Mutations in a minibinder against an oyster U3 small nucleolar RNA-associated protein 6 homolog

The starting design was a 65-residue minibinder that laid two helices across a mostly helical patch of its target, the U3 small nucleolar RNA-associated protein 6 homolog C-terminal domain-containing protein from Ostreidae. All structures and mutation effects here were predicted by computer, and none was measured.

Target sequence, possibly one domain of the protein: RLQHLKPLSLGFYHLYIQLEKAQAKQKIKFLRTAYEDAVKEFGSSNPGIWIDYIRLESEHPDGNAESAAQIHFRALRRLEGEANEKFVTQHTLLQTGHIN

Starting binder sequence: SESPEEKDERLYRRAMAIMDEMRATFARNGGPENITEEDFQRAKALFAELQRLHTELKARAAAQQ

In silico complex, binder last:
């Protein structure tokens, strides 16, 4: 019946995160909530959400490296199959030039 | 009266339309980092309705399993 709900939900979380980032004063608590909700549903299959979440903690003034490291470890445990391989590749590429 | 399947389709289409309008709103000034206060308030209002629809659609999908 609602066989296309997953693509809709993925789009919803992307817009949720975009809206929270567009606020004049980004509150990391609200961004963390949006990312946690997204990985609850897509954390086994979508490496991009994990990479963006790691970026949040690395780049936001109220973020921290310990949180980024914990998110990285969670992604390695949660992602399955090809999604895990994509995550490792993409994260490695970003670390060599774009993510701390 | 509207069947459950017709209601599912209507809610789904409304959610997709809101998502498309939010994407257009964020794209309007060259991206979300350039959003005006007016467009931000419009996006917030659109998101409030989208969130209600998303919650209802998830609940309806769960009830169908």

On the binder's first helix, Asp8 met target Leu2, while Tyr12, Met16, Met19, Met22 and Phe26 covered a strip built around target Leu8, Leu15 and Leu19. On its second helix, Phe40 and Lys44 lay by target Leu19, and Phe47, Leu50, Gln51 and His54 surrounded target Phe12. Binder Leu57 and Ala61 touched target Leu2, and binder Lys58 formed a salt bridge with target Glu41. Each mutant was made from the baseline, meaning the best design up to that point, and compared with it.

The binder bearing F47M was predicted to stick far worse than the starting design. Binder Phe47 had rested against target Phe12, Tyr16 and Leu19. Methionine kept these neighbours and added target Leu15, but binder Met16 and Met19 came away from target Leu8. The rigid ring may seat the helices in a way that a flexible chain cannot.

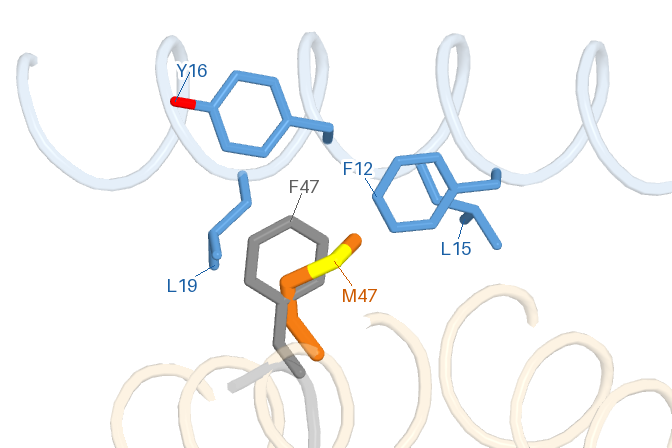
F47M beside target Phe12, Leu15, Tyr16 and Leu19, with the old side chain gray, the new one orange and target residues blue. These views use one predicted model apiece and draw its polar contacts as dashes; the text counts only contacts that most of the models share.

With F26I, the target was expected to be held far more weakly. Binder Phe26 had spanned target Leu15, Gln18 and Leu19, whereas isoleucine reached only Gln18. The shorter, branched side chain was still hydrophobic, but apparently too small to cover the leucines.

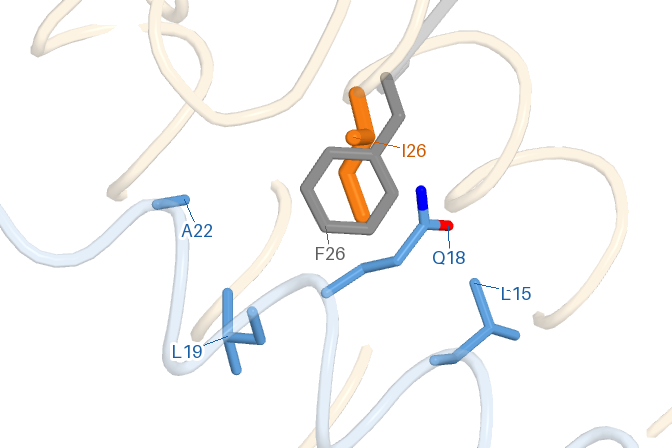
F26I with target Leu15, Gln18, Leu19 and Ala22.

The M19V mutant was modelled as binding less avidly than the baseline. Binder Met19 had stretched across target Leu8, Gly11 and Leu15, and valine kept only Leu15. Glycine leaves a hollow on a helix surface, which the long methionine probably filled better. New contacts elsewhere, including binder Ala15 with target Leu8, did not make up the difference.

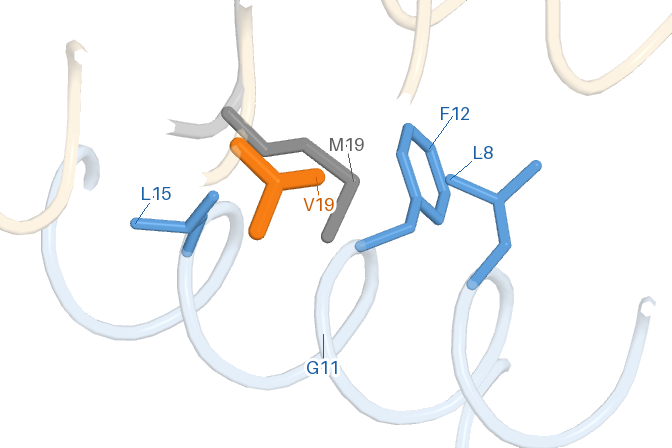
M19V with target Leu8, Gly11, Phe12 and Leu15.

The binder bearing F40M was predicted to stick better than the baseline. Binder Phe40 had touched target Leu19, Ala22 and Gln23, where the target helix runs into a loop. Methionine kept the latter two, and both it and binder Lys44 drew away from target Leu19. Lost contacts do not readily explain a gain, though a flexible chain may fit this edge more easily. F40M was carried forward.

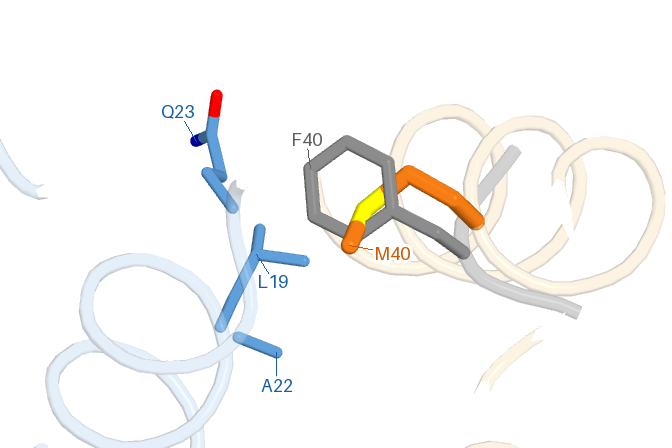
F40M with target Leu19, Ala22 and Gln23.

With M40Y, the computed hold on the target was weaker. Tyrosine regained target Leu19 while keeping Ala22 and Gln23, and binder Pro32 and Ile35 also reached target Ala22. Both aromatic residues had now fared worse than methionine, suggesting that a bulky ring suited this spot poorly despite its added contacts.

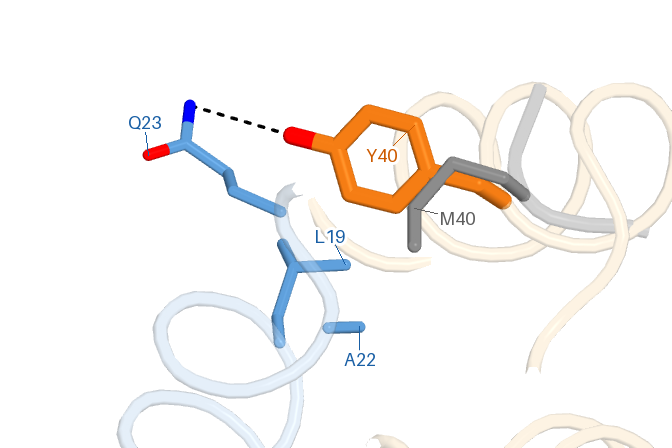
M40Y with target Leu19, Ala22 and Gln23.

The M40R mutant was expected to bind more avidly than the baseline. Where methionine had simply leaned on target Ala22 and Gln23, arginine hydrogen-bonded to the Ala22 backbone and lay along Gln23 and Ala24. Backbone carbonyls at the end of a helix are often free to accept such a bond, which may explain the gain. A salt bridge also appeared between binder Glu5 and target Arg1. This mutant became the baseline.

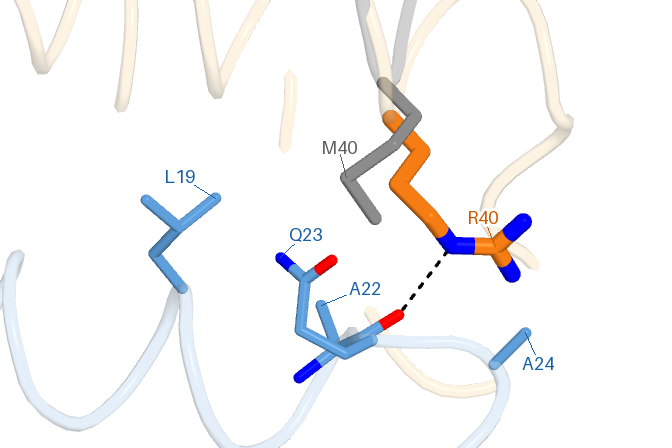
M40R with target Leu19, Ala22, Gln23 and Ala24.

The binder bearing F26L was predicted to stick worse than this new baseline. Leucine only grazed target Leu15, Gln18 and Ala22, where the ring had sat closely against Leu15, Gln18 and Leu19. Binder Glu5 also lost its salt bridge. As with isoleucine, a smaller hydrophobic group seemed unable to replace the broad aromatic face.

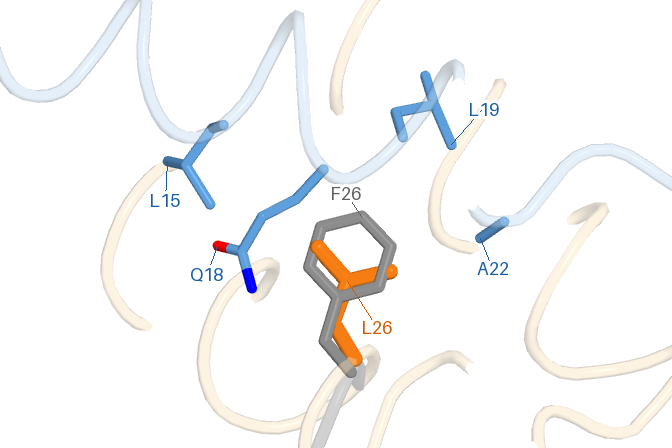
F26L with target Leu15, Gln18, Leu19 and Ala22.

With L50R, the target was expected to be held far more weakly. Binder Leu50 had lain against target Phe12 in the middle of the interface. The mutant could not be placed reliably, so its contacts are unknown, but burying a long, charged side chain in this nonpolar patch would probably be costly.

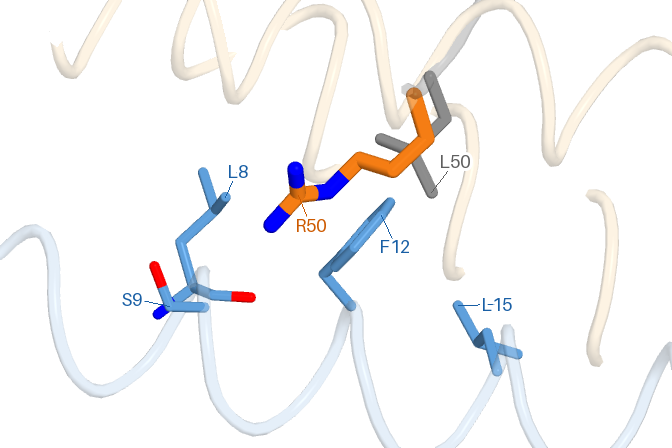
L50R laid onto the baseline's pose, with target Leu8, Ser9, Phe12 and Leu15.

The F26S mutant was modelled as binding far less avidly than the baseline. No trustworthy arrangement of the complex emerged. Small, polar serine presumably left bare the surface of target Leu15, Gln18 and Leu19 that phenylalanine had covered.

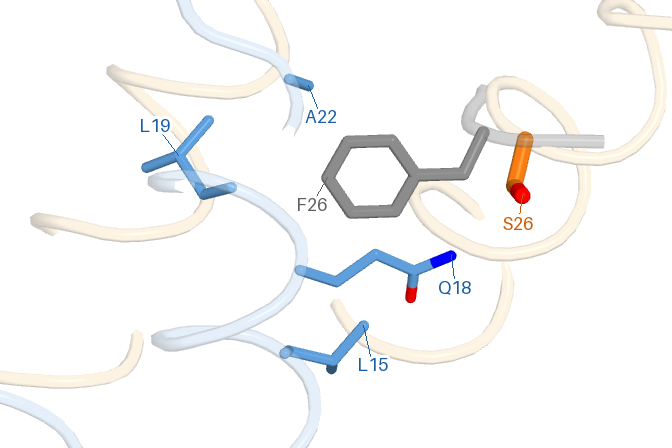
F26S laid onto the baseline's pose, with target Leu15, Gln18, Leu19 and Ala22.

The binder bearing K44R was predicted to stick about as well as the baseline. Binder Lys44 had only brushed target Leu19 and Gln23. Arginine hydrogen-bonded to that glutamine, while binder Glu5 lost its salt bridge. An exposed hydrogen bond competes with water and may have added little. Lysine stayed.

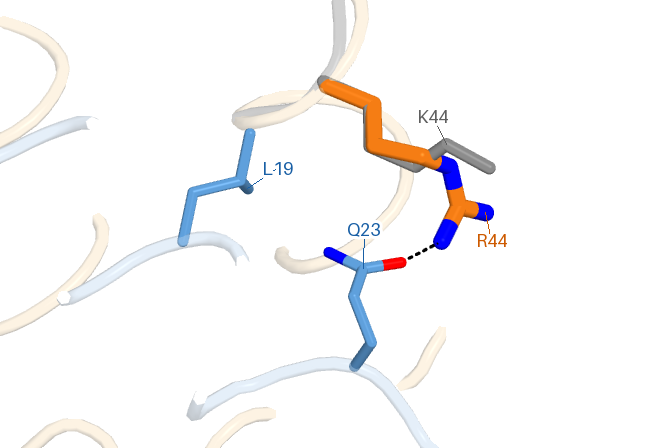
K44R with target Leu19 and Gln23.

With D8T, the computed hold on the target was far weaker. Binder Asp8 had rested against target Leu2, but threonine found no lasting partner. Binder Leu57 and Ala61 also lost target Leu2, and binder Met16 lost target Leu8, suggesting that this end of the interface had shifted as a whole.

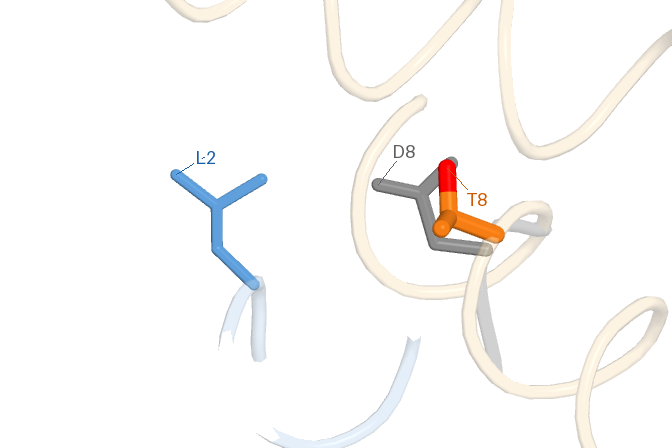
D8T with target Leu2.

The E5D mutant was expected to bind much as the baseline did. The shorter aspartate, near the start of the binder's first helix, kept the negative charge but reduced the salt bridge with target Arg1 to a glancing touch. That bridge appeared to matter little, and the mutation was not adopted.

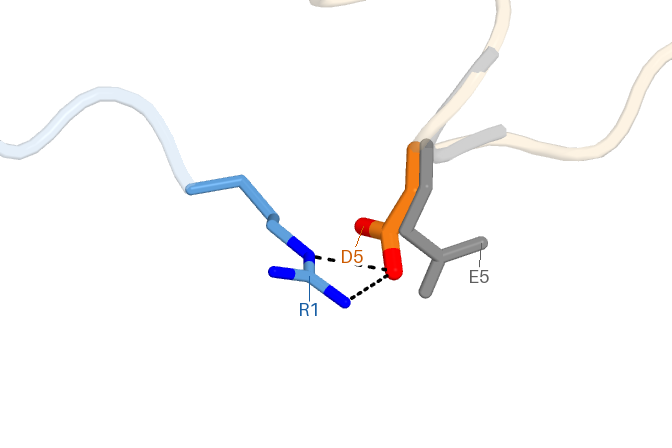
E5D with target Arg1.

The binder bearing D8L was predicted to stick far worse than the baseline. Leucine touched target Leu2 as aspartate had, so the local contact does not explain the drop. Farther away, binder Arg40 lost target Gln23, and binder Pro32 met target Gln18 and Ala22. Taken with D8T, this hinted that aspartate's charge or shape helped to position the binder.

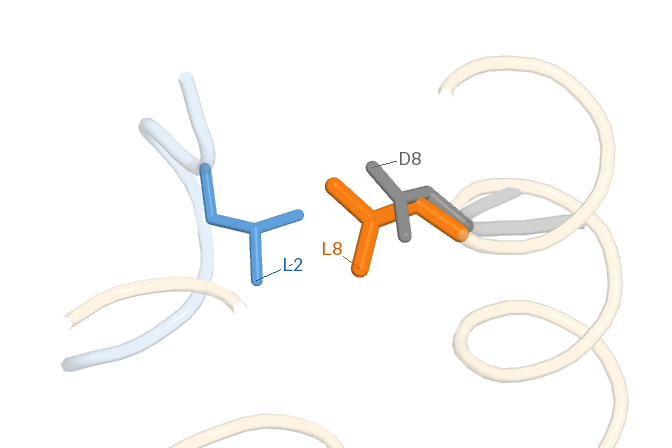
D8L with target Leu2.

With H54E, the target was expected to be held far more weakly. Binder His54 had hydrogen-bonded to target Ser9 and nestled against Phe12 and Tyr13. Glutamate lost Ser9 and Tyr13 and lay against target Leu8 and Phe12, while binder Tyr12 and Met16 left that leucine. Histidine probably suited the site by offering both a ring and a hydrogen bond, whereas glutamate put a charge beside nonpolar groups.

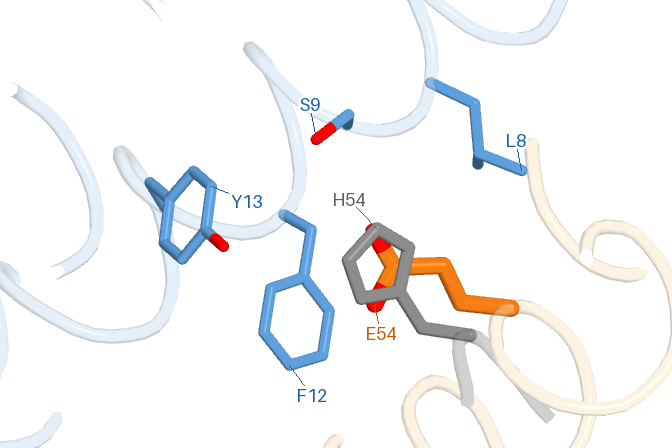
H54E with target Leu8, Ser9, Phe12 and Tyr13.

The F26I mutant, now made on the Arg40 baseline, was modelled as binding less avidly. Isoleucine again kept target Gln18 and lost Leu15 and Leu19, and new contacts from binder Pro32 to target Lys21 and Ala22 did not compensate. The penalty was less severe than on the starting design, but pointed to the same need for the ring.

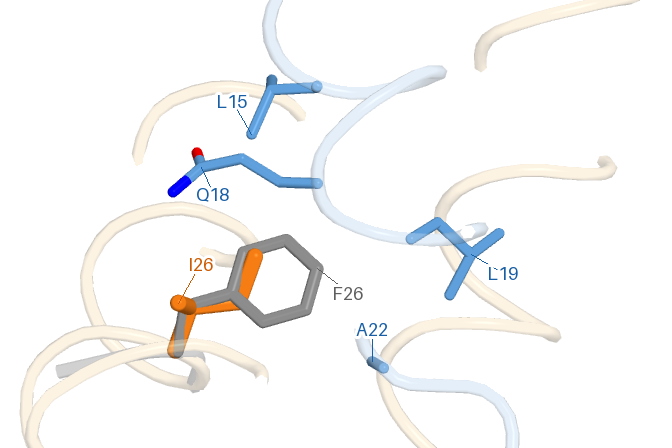
F26I with target Leu15, Gln18, Leu19 and Ala22.

The binder bearing Y12L was predicted to stick about as well as the baseline. Binder Tyr12 had touched target Leu8, and its replacement met target Leu2 instead. Binder Met16 and Leu57 lost their contacts with target Leu8 and Leu2, respectively. The same losses had occurred in D8T, so they alone were unlikely to explain that mutant's decline. Tyrosine was retained.

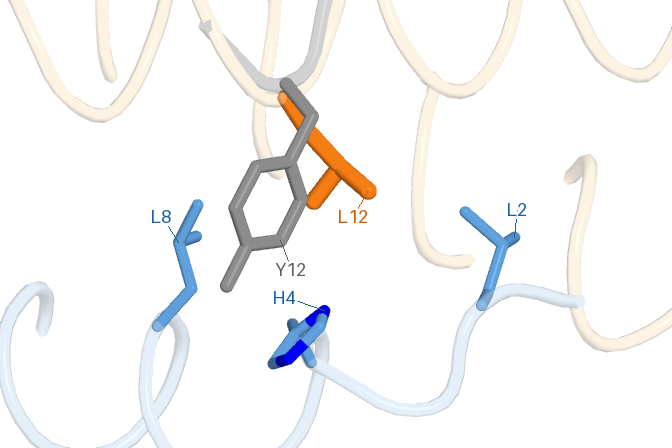
Y12L with target Leu2, His4 and Leu8.

With E5G, the computed hold on the target was about equally tight. Removing the side chain abolished the salt bridge to target Arg1 and left no persistent contact. Like E5D, this suggested that the peripheral charge pair was dispensable. The baseline was unchanged.

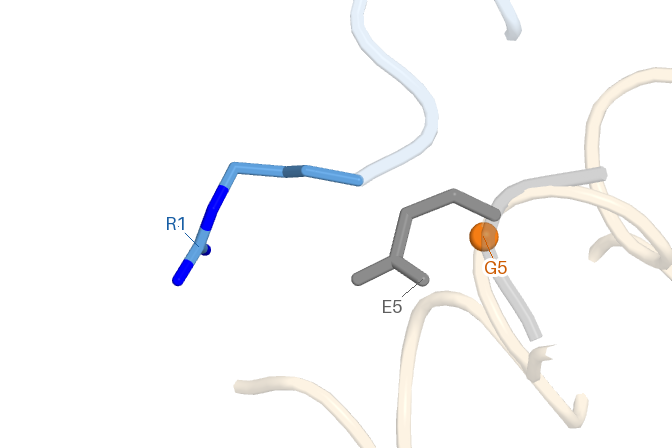
E5G with target Arg1.

The Q51F mutant was expected to bind much as the baseline did. Phenylalanine lay against target Phe12 just as binder Gln51 had, and binder Glu5 lost its salt bridge. An extra ring seemed to add little, perhaps because neighbouring binder residues already covered target Phe12. Glutamine stayed.

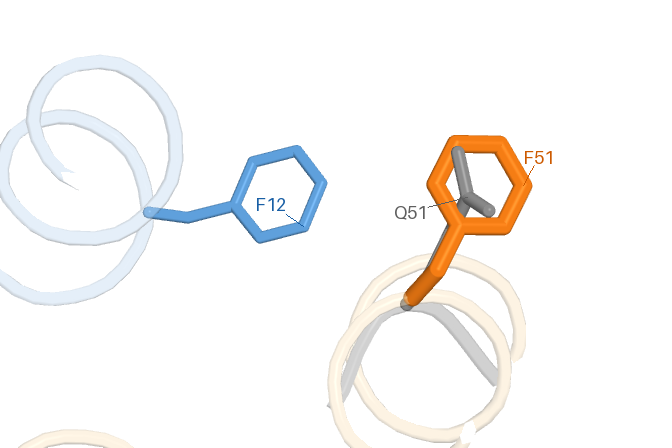
Q51F with target Phe12.

The binder bearing L50Y was predicted to stick far worse than the baseline. As with arginine here, its placement was too uncertain to read contacts from. The space beside target Phe12 probably fitted leucine closely and could not take a larger, more polar side chain.

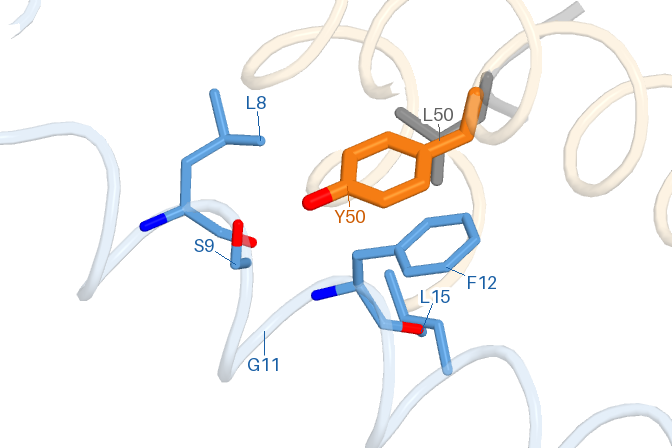
L50Y laid onto the baseline's pose, with target Leu8, Ser9, Gly11, Phe12 and Leu15.

The best design overall differed from the start only by F40R, reached through F40M and then M40R. It was predicted to bind far better than the starting design, and its interface was modelled with confidence.

Final binder sequence: SESPEEKDERLYRRAMAIMDEMRATFARNGGPENITEEDRQRAKALFAELQRLHTELKARAAAQQ

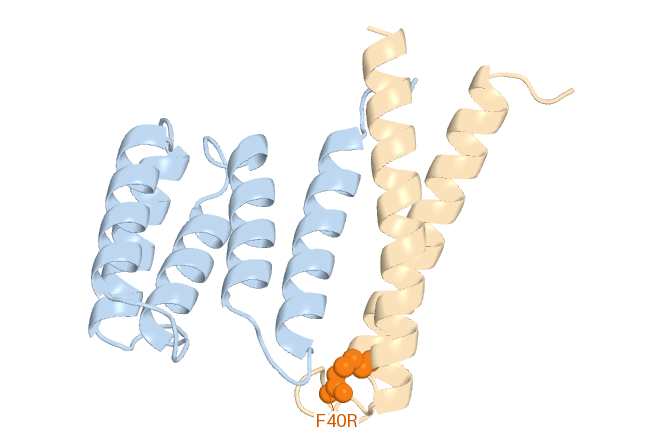
The whole final complex, with the target pale blue, the binder pale orange and the F40R side chain as orange spheres.

The predictions favored a binder that covered the target's hydrophobic strip of Leu8, Phe12, Leu15 and Leu19 with closely fitting side chains: phenylalanine at binder positions 26 and 47, a long methionine at 19 and a compact leucine at 50. Around that core, they favored histidine at 54 to pair with target Ser9, aspartate at 8 beside target Leu2, and a flexible hydrogen-bond donor, arginine, at 40 to reach the backbone of target Ala22.

They disfavored smaller side chains at binder positions 19 and 26, loss of the ring at 47, large polar or charged groups at 50, glutamate at 54, threonine or leucine at 8, and aromatic rings at 40. Binder positions 5, 12, 44 and 51 tolerated the substitutions tried, with no clear predicted gain.